# Fitting a nanobody to the C-terminal domain of CinA type S

A largely helical protein surface that mixes arginines and histidines with small polar residues and glycines poses a problem of both shape and chemistry. A binder has to cover it closely without burying charged or hydrogen-bonding groups that lack a partner. Here that surface belongs to the C-terminal domain of bacterial CinA type S.

Target sequence: MDPRLDAEALAGVIGTDFQARTRRLLHQLSGTGRMLATAESCTGGLLASLFTDIPGASHVLDRGLVVYSLRAKQDLLGVPEEMLETHGAVSKPVAVAMAEALVRQDGPDIGVSITGYADTGPEPGLVHMAVAHAGGDTVHRVRRFGTVGRGAVRLRTLSAALDLLEETL

Starting nanobody: QVQLVESGGGLVQPGGSLRLSCVASGFTFGGDVVNWFRQAPGKEREFVAGVSGEYDATYYADSVKGRFTVSRDDAKNTVYLQMNSLKPEDTGVYYCKRISFELDSFLWGQGTQVTVSS

The two are predicted to dock like this:
């Protein structure tokens, strides 16, 4: 069998550290009876993919939304148009609004948002993220990774998102 | 046949204690997550406490923290819920739920009634 076609072959691309952290998070969320949703822009669904790469993720991950355009953020998450116009899509208010929208709709207990510039835009490497808890506080985090390339920004963002999620559980 | 059987429920006065048991038949808990939920009449089923076998970690809803303790005995293939300082609002049917990440499946028990009343 070609190991590149095996389901575990994604570990070679993503890295086993991400899988171990994600598995522990899923067990913790499951052990508290909580569900998680994600909303991603610059990471393009990679955060949701970390979770779905773990067998049994359906017990915890409710949904993953990729909201790459301004319109998608409005349509799927209800981010106000004037908020996007005033602060820009890559901003604290938008990251917070995205995360809170995930938990507002009678489903997941935790919402994780990512909005940032991976390679292009006014500040490559600028990434805002937030973790919202139903009935609790929303915690925001910003990172400025610099001009390190699209792949590096995306991977560093995944690590930072997992850090934030780990710190708020 | 694979099943979970809860026992240990009953009628108790406020301030009393009960210990619930959740016994697995046809499989072992191993690294599985085992949660306790409860459902009061006319209300949604709510999380009470949980344990992860893989990480040896326990979790509690805020409403029971400090009063309830979840534990497991692998030799008896049993998960326990020790409930102390019981209140009328703890009344309900208590269910255990096993979540298997390896099998991508879950299993509910049939429930055991807990009634806290003066």
């Amino acid at each position: 069998m070609d190991p590149r076609l095996d389901a575990e072959a994604l570990a070679g691309v993503i890295g086993t550290d991400f899988q171990a952290r994600t598995r522990r998070l899923l067990h913790q969320l499951s052990g508290t009876g909580r569900m998680l949703a994600t909303a991603e822009s610059c990471t393009g669904g990679l955060l949701a993919s970390l979770f779905t790469d773990i067998p049994g993720a359906s017990h915890v991950l409710d949904r993953g939304l990729v909201v790459y355009s301004l319109r998608a953020k409005q349509d799927l998450l209800g981010v106000p148009e004037e908020m996007l116009e005033t602060h820009g899509a890559v901003s604290k208010p938008v990251a917070v609004a995205m995360a809170e929208a995930l938990v507002r709709q009678d489903g997941p207990d935790i919402g994780v948002s990512i909005t940032g510039y991976a390679d292009t835009g006014p500040e490559p490497g600028l990434v805002h993220m937030a973790v919202a808890h139903a009935g609790g506080d929303t915690v925001h985090r910003v990172r400025r990774f610099g001009t390190v390339g699209r792949g590096a920004v995306r991977l560093r963002t995944l690590s930072a998102a997992l850090d934030l999620l780990e710190e708020t559980l | 046949q694979v099943q979970l059987v809860e026992s240990g429920g009953g009628l108790v006065q406020p301030g009393g204690s009960l210990r619930l048991s959740c016994v697995a038949s046809g499989f072992t808990f191993g690294g599985d997550v085992v949660n306790w939920f409860r459902q009061a009449p006319g209300k949604e089923r709510e999380f009470v406490a949980g344990v992860s076998g893989e990480y040896d970690a326990t979790y509690y809803a805020d409403s029971v923290k400090g009063r309830f303790t979840v534990s497991r005995d692998d030799a008896k293939n049993t998960v326990y819920l020790q409930m102390n300082s019981l209140k009328p609002e703890d009344t309900g049917v208590y269910y255990c739920k096993r979540i298997s990440f390896e099998l991508d499946s879950f299993l509910w028990g049939q429930g055991t009634q807990v009634t806290v009343s003066s």

All structures and binding effects here are model predictions, and experiments might show something different. Numbering is sequential along each chain and follows no antibody scheme. Each step mutates the parent, the best design so far, and is compared with it. Mutations are always in the nanobody, whose binding loops are CDR1, CDR2 and CDR3.

## The aromatic contacts and CDR3

Step 1 combines Y59→L with F101→L and gives a large predicted loss. In the parent, Y59 of CDR2 lies against target Q28, G31 and T32, while F101 of CDR3 covers target L26, H27, S30, P55 and G56. The variant has no reliable placement on the target. Leucine is hydrophobic but lacks a ring's broad face, which may matter at either position.

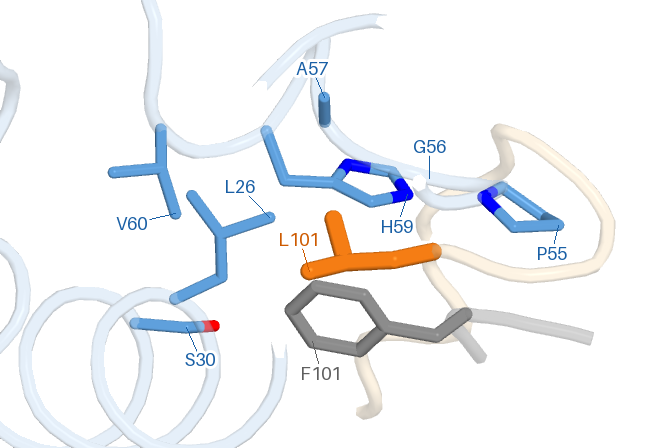
F101→L is shown near target L26, S30, P55 and G56, with the old side chain gray, the new one orange and the target blue. These views use one predicted model apiece and draw its polar contacts as dashes; only those that persist from model to model count as bonds in the text.

In step 2, G31→L and S105→R send computed binding sharply down. The parent's G31 in CDR1 only grazes target H27, and its S105 in CDR3 makes a backbone hydrogen bond to target H59. Added bulk or positive charge may interfere, but the modelled complex is too uncertain to show how.

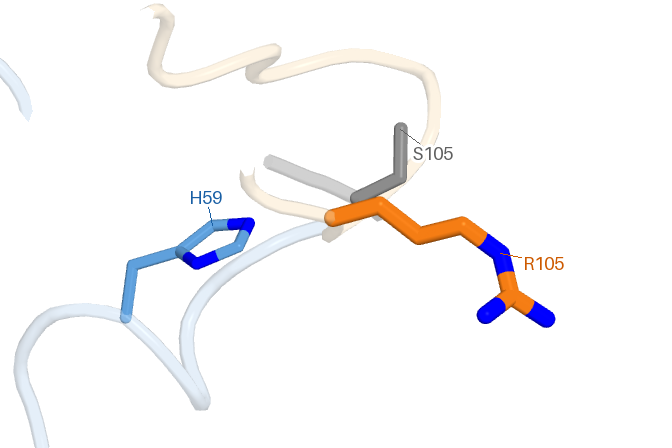
S105→R is shown beside target H59.

Step 3, I99→Q with F101→I, ranks far worse. Both mutations alter the hydrophobic face of CDR3, where I99 rests on target H59, and no convincing binding mode remains. A polar amide at 99 or a smaller, branched side chain at 101 could each spoil that packing.

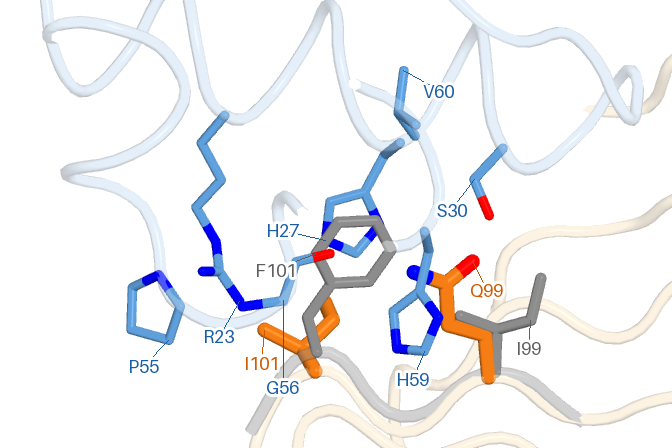
I99→Q and F101→I appear with target H27, S30, G56 and H59.

With Y55→E and D104→E in step 4, the modelled interaction gets much weaker. Y55 of CDR2 lies along target R24 and H27 and hydrogen-bonds to the R24 backbone. D104 of CDR3 touches target G56 and hydrogen-bonds to target S58. The variant's contacts are unresolved. Trading a ring for a carboxylate is the greater chemical change, though this step cannot separate the two mutations.

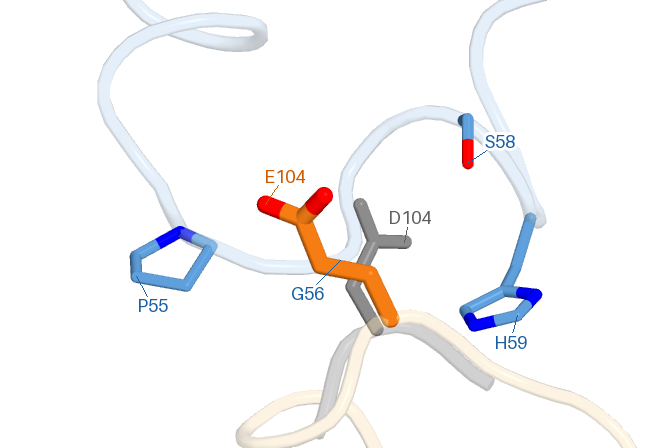
D104→E is drawn with target P55, G56, S58 and H59.

## Around the helix end and target H59

Step 5 makes Y59→Q alone, for a large predicted loss. Glutamine can form hydrogen bonds, but it probably cannot replace the ring's cover over target Q28, G31 and T32 at the end of the helix. This parent seems to need that cover, since the variant has no dependable pose.

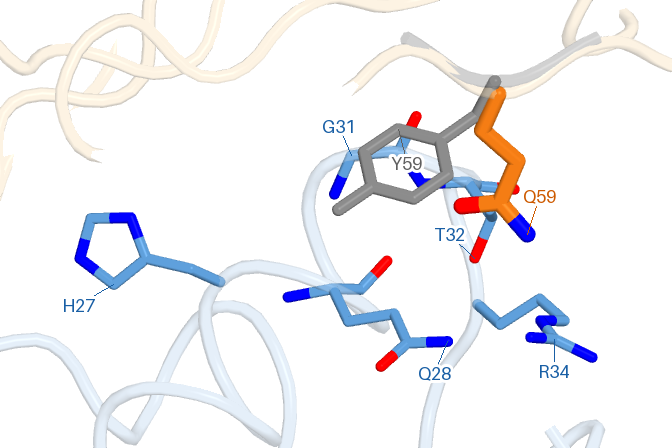
Y59→Q is shown near target Q28, G31 and T32.

Computed binding also drops steeply in step 6, with V33→T. The valine in CDR1 sits against target H27 and S30, whereas the threonine variant cannot be placed with confidence. The two side chains have nearly the same shape, which suggests that the cost comes from putting a hydroxyl where a methyl group packs.

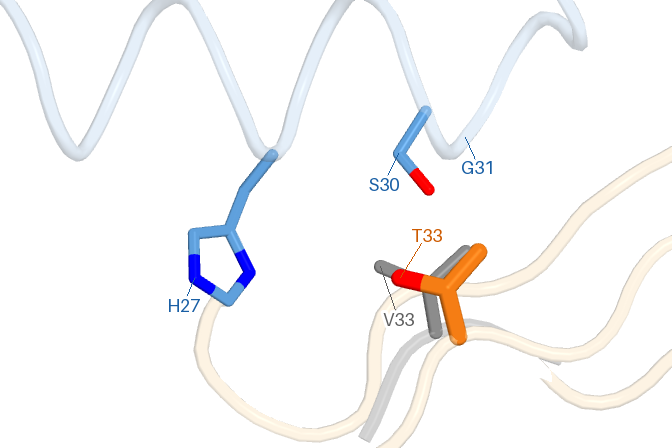
V33→T appears beside target H27, S30 and G31.

Step 7, S105→D, leaves computed binding about level, and the parent is kept. Aspartate makes the same hydrogen bond to target H59 as serine does. That bond uses the nanobody's backbone, which probably explains why the swap matters so little.

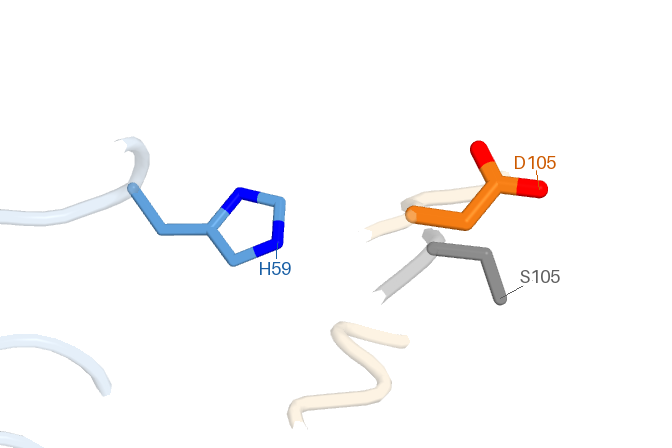
S105→D is drawn next to target H59.

Y59→N in step 8 ranks far worse. Asparagine is shorter even than glutamine, and again the nanobody finds no well-defined position. The result supports the idea that this parent relies on the tyrosine's contact with target Q28, G31 and T32.

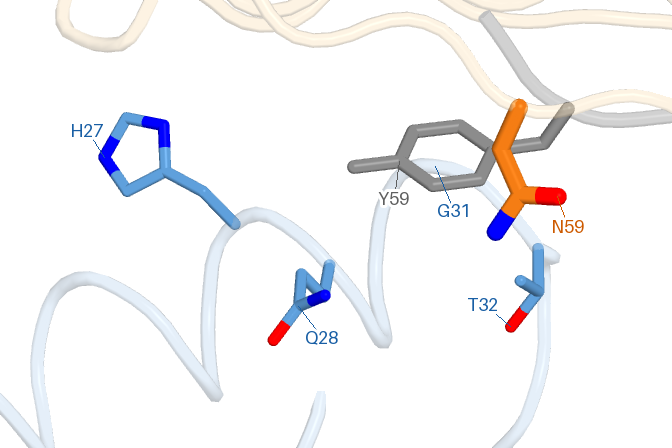
Y59→N is shown with target H27, Q28, G31 and T32.

## The glycines of CDR1 and CDR2

Step 9 introduces G31→D and brings a predicted loss, milder than the earlier ones. The glycine makes only glancing contact with target H27, and the variant's placement is uncertain, so contacts do not explain the result. Glycine's backbone freedom may help to shape CDR1.

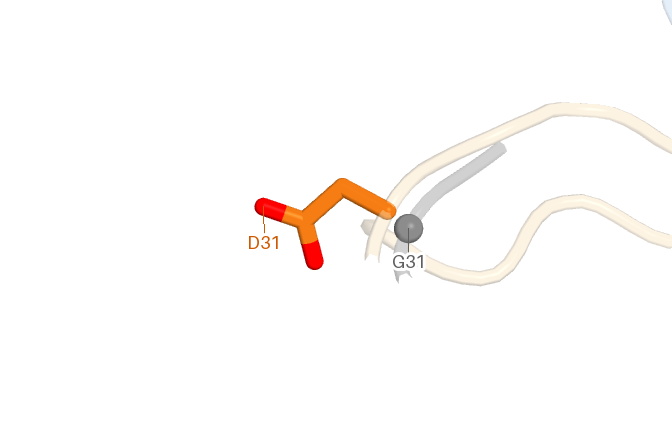
G31→D is shown with no target residue near enough to draw.

In step 10, G50→L makes the modelled interaction much weaker. This CDR2 glycine just brushes target G31, and the leucine variant yields no trustworthy complex. Contact between glycines implies that the backbones are close, probably too close for a large side chain.

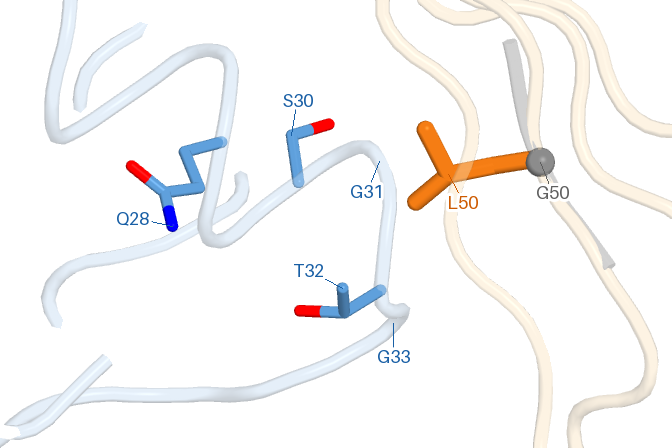
G50→L appears with target S30, G31, T32 and G33.

Step 11, G50→M, is likewise a large predicted loss. Methionine is unbranched and more flexible than leucine, yet it too leaves the pose unresolved. Lack of room opposite target G31 would account for both results.

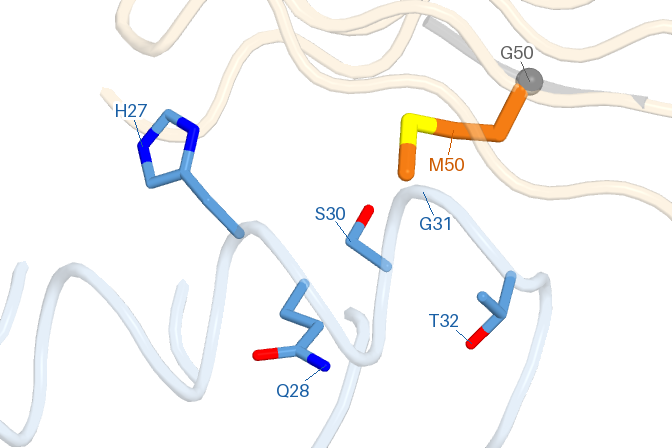
G50→M is drawn near target Q28, S30, G31 and T32.

## Around target H27

Step 12 pairs V33→I with S52→D and gives a predicted gain, so this variant becomes the parent. I33 keeps the valine's contacts with target H27 and S30 and also reaches target G31. In CDR2, D52 retains the serine's hydrogen bond to H27 and now packs against that residue too. Elsewhere, nanobody Y55 loses its hydrogen bond to the target R24 backbone. Fuller nonpolar packing and a carboxylate suited to histidine may outweigh that loss, but neither mutation can be credited alone.

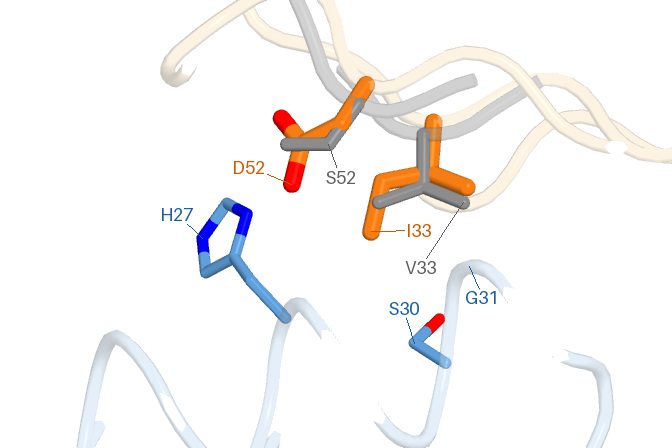
V33→I and S52→D are shown with target H27, S30 and G31.

D52→E with Y59→H, in step 13, ranks far worse than the new parent. The variant's contacts cannot be assigned reliably. Glutamate's extra carbon may push the carboxylate out of line with target H27, and histidine may cover target Q28, G31 and T32 less well than tyrosine does.

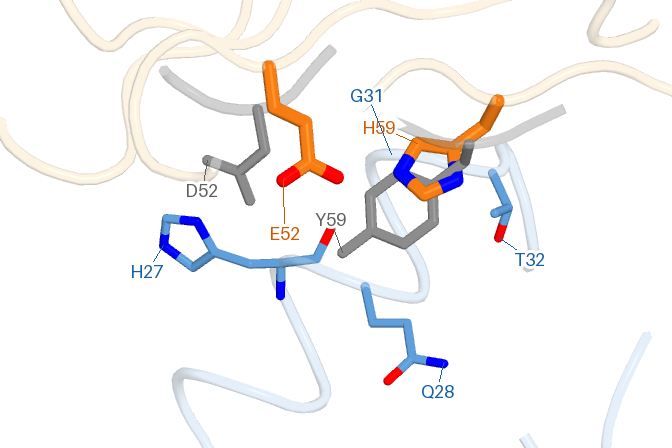
D52→E and Y59→H appear near target H27, Q28, G31 and T32.

Step 14 makes I33→N and F101→N, and computed binding goes far down. In the parent, both hydrophobic side chains press on target H27 and S30. With small amides in their place, no clear binding mode emerges. This fits the earlier losses involving these positions, although each mutation's share is unknown.

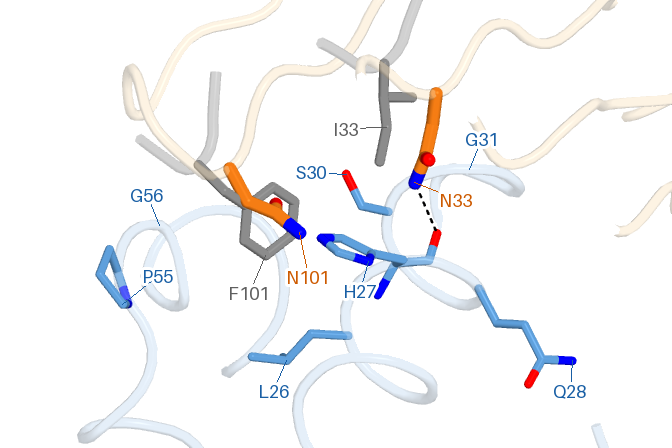
I33→N and F101→N are drawn with target L26, H27, S30, G31 and G56.

## The flanks of the site

With D104→E alone in step 15, the modelled interaction gets stronger, and the mutation is carried forward. E104 gives up the hydrogen bond to target S58 but lies against target P55 as well as G56. Nearby, nanobody S100 gains a backbone hydrogen bond to target H59, and F101 now touches that histidine too. The longer side chain may let CDR3 settle more closely. The result also points to Y55→E as the likelier cause of the loss in step 4, although the parents differ.

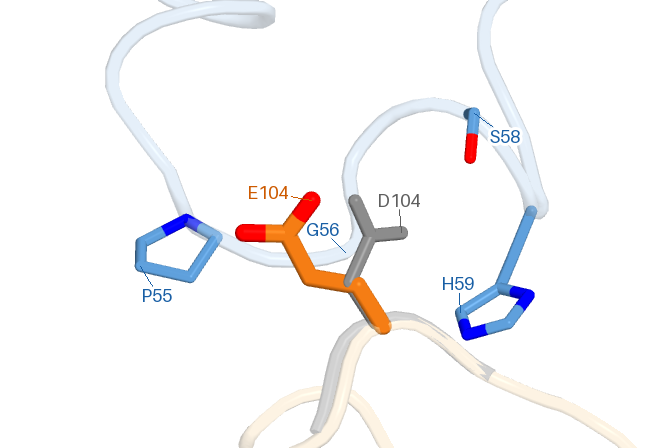
D104→E is shown beside target P55, G56, S58 and H59.

In step 16, A57→D raises computed binding and joins the parent. The CDR2 alanine has no consistent contact with the target, whereas aspartate forms a salt bridge with target R24. The gain plausibly comes from placing a complementary charge at a previously unused position.

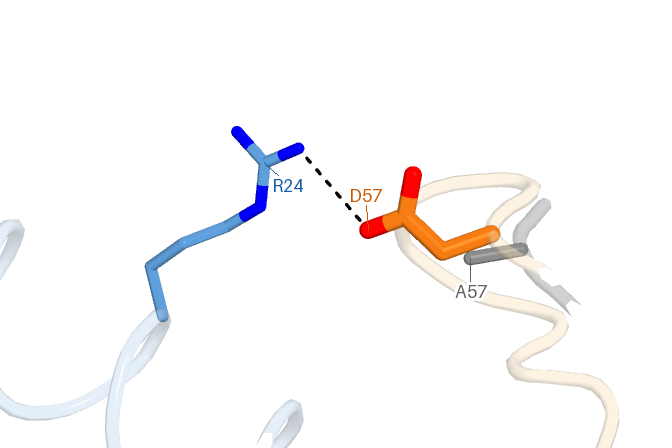
A57→D appears next to target R24.

Step 17, S105→T, ranks about the same and is not kept. Serine and threonine both only skim target H59 in this background, so the added methyl group apparently has little to act on.

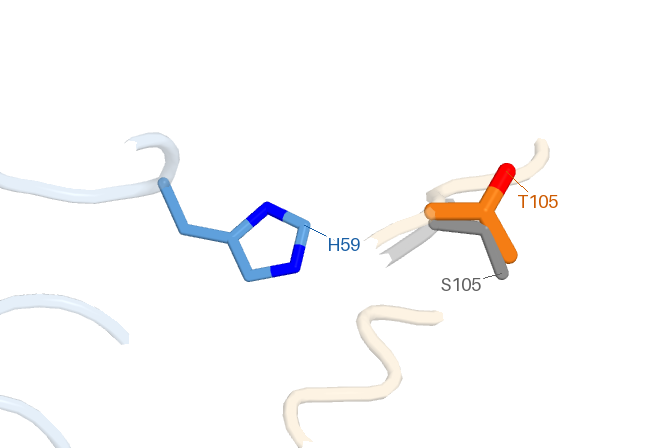
S105→T is drawn with target H59.

Step 18 combines Y59→N with S105→T, and computed binding is essentially unchanged, so the parent stays. T105 again barely reaches target H59. N59 loses the tyrosine's contact with target Q28, but it still touches target G31 and T32 and adds a hydrogen bond to that glycine's backbone. The contrast with step 8 suggests that the mutations acquired since then hold the nanobody well enough for a small amide to serve in place of the ring.

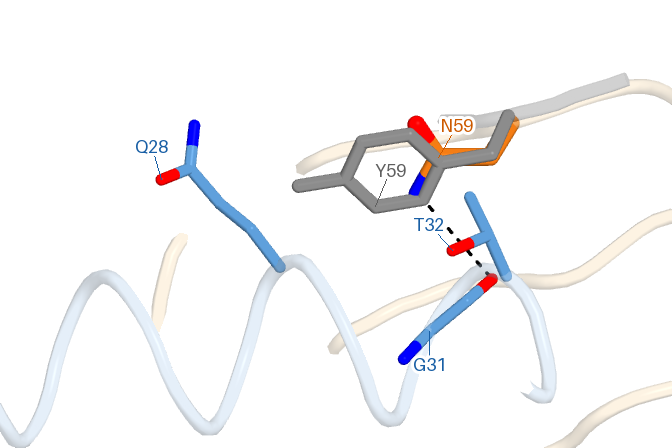
Y59→N is shown near target Q28, G31 and T32.

## The whole interface

The best design is the one from step 16, carrying V33→I, S52→D, A57→D and D104→E. It ranks far better than the starting nanobody, and its interface is predicted with moderate confidence.

Final sequence: QVQLVESGGGLVQPGGSLRLSCVASGFTFGGDIVNWFRQAPGKEREFVAGVDGEYDDTYYADSVKGRFTVSRDDAKNTVYLQMNSLKPEDTGVYYCKRISFELESFLWGQGTQVTVSS

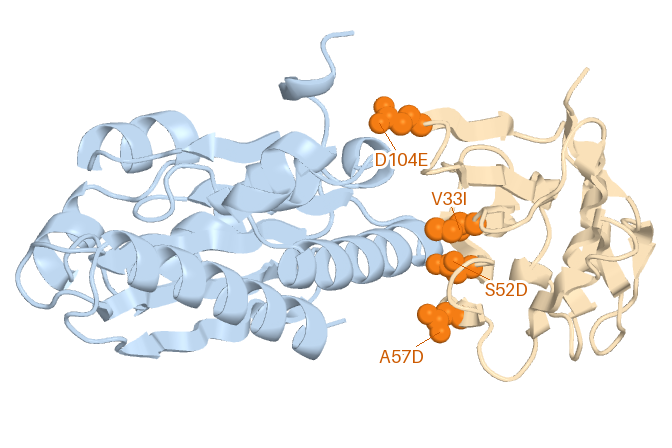
The final complex is shown with the target pale blue, the nanobody pale orange and the side chains that differ from the start as orange spheres.

The predictions favor a binder that surrounds target H27 and S30 with hydrophobic side chains at 33 and 101, here isoleucine and phenylalanine. Polar partners complete this center, with nanobody D52 hydrogen-bonding to H27 and N35 to the S30 backbone. Nanobody Y55 lies along the helix, while F47 and Y59 cover its end.

On the flanks, the favored design offers acidic E54 and D57 to target R23 and R24, respectively. It has glutamate at 104 against target P55 and G56, and it meets target H59 with I99, F101, F106 and the backbone of S100. Position 105 tolerates serine, threonine or aspartate.

The predictions argue against bulk at nanobody position 50, aspartate at 31 and a polar residue at 33. They also favor keeping the rings at 55 and 101, though that evidence comes only from paired mutations. Tyrosine is the safer choice at 59, where asparagine matches it only once the rest of the modelled interface is stronger.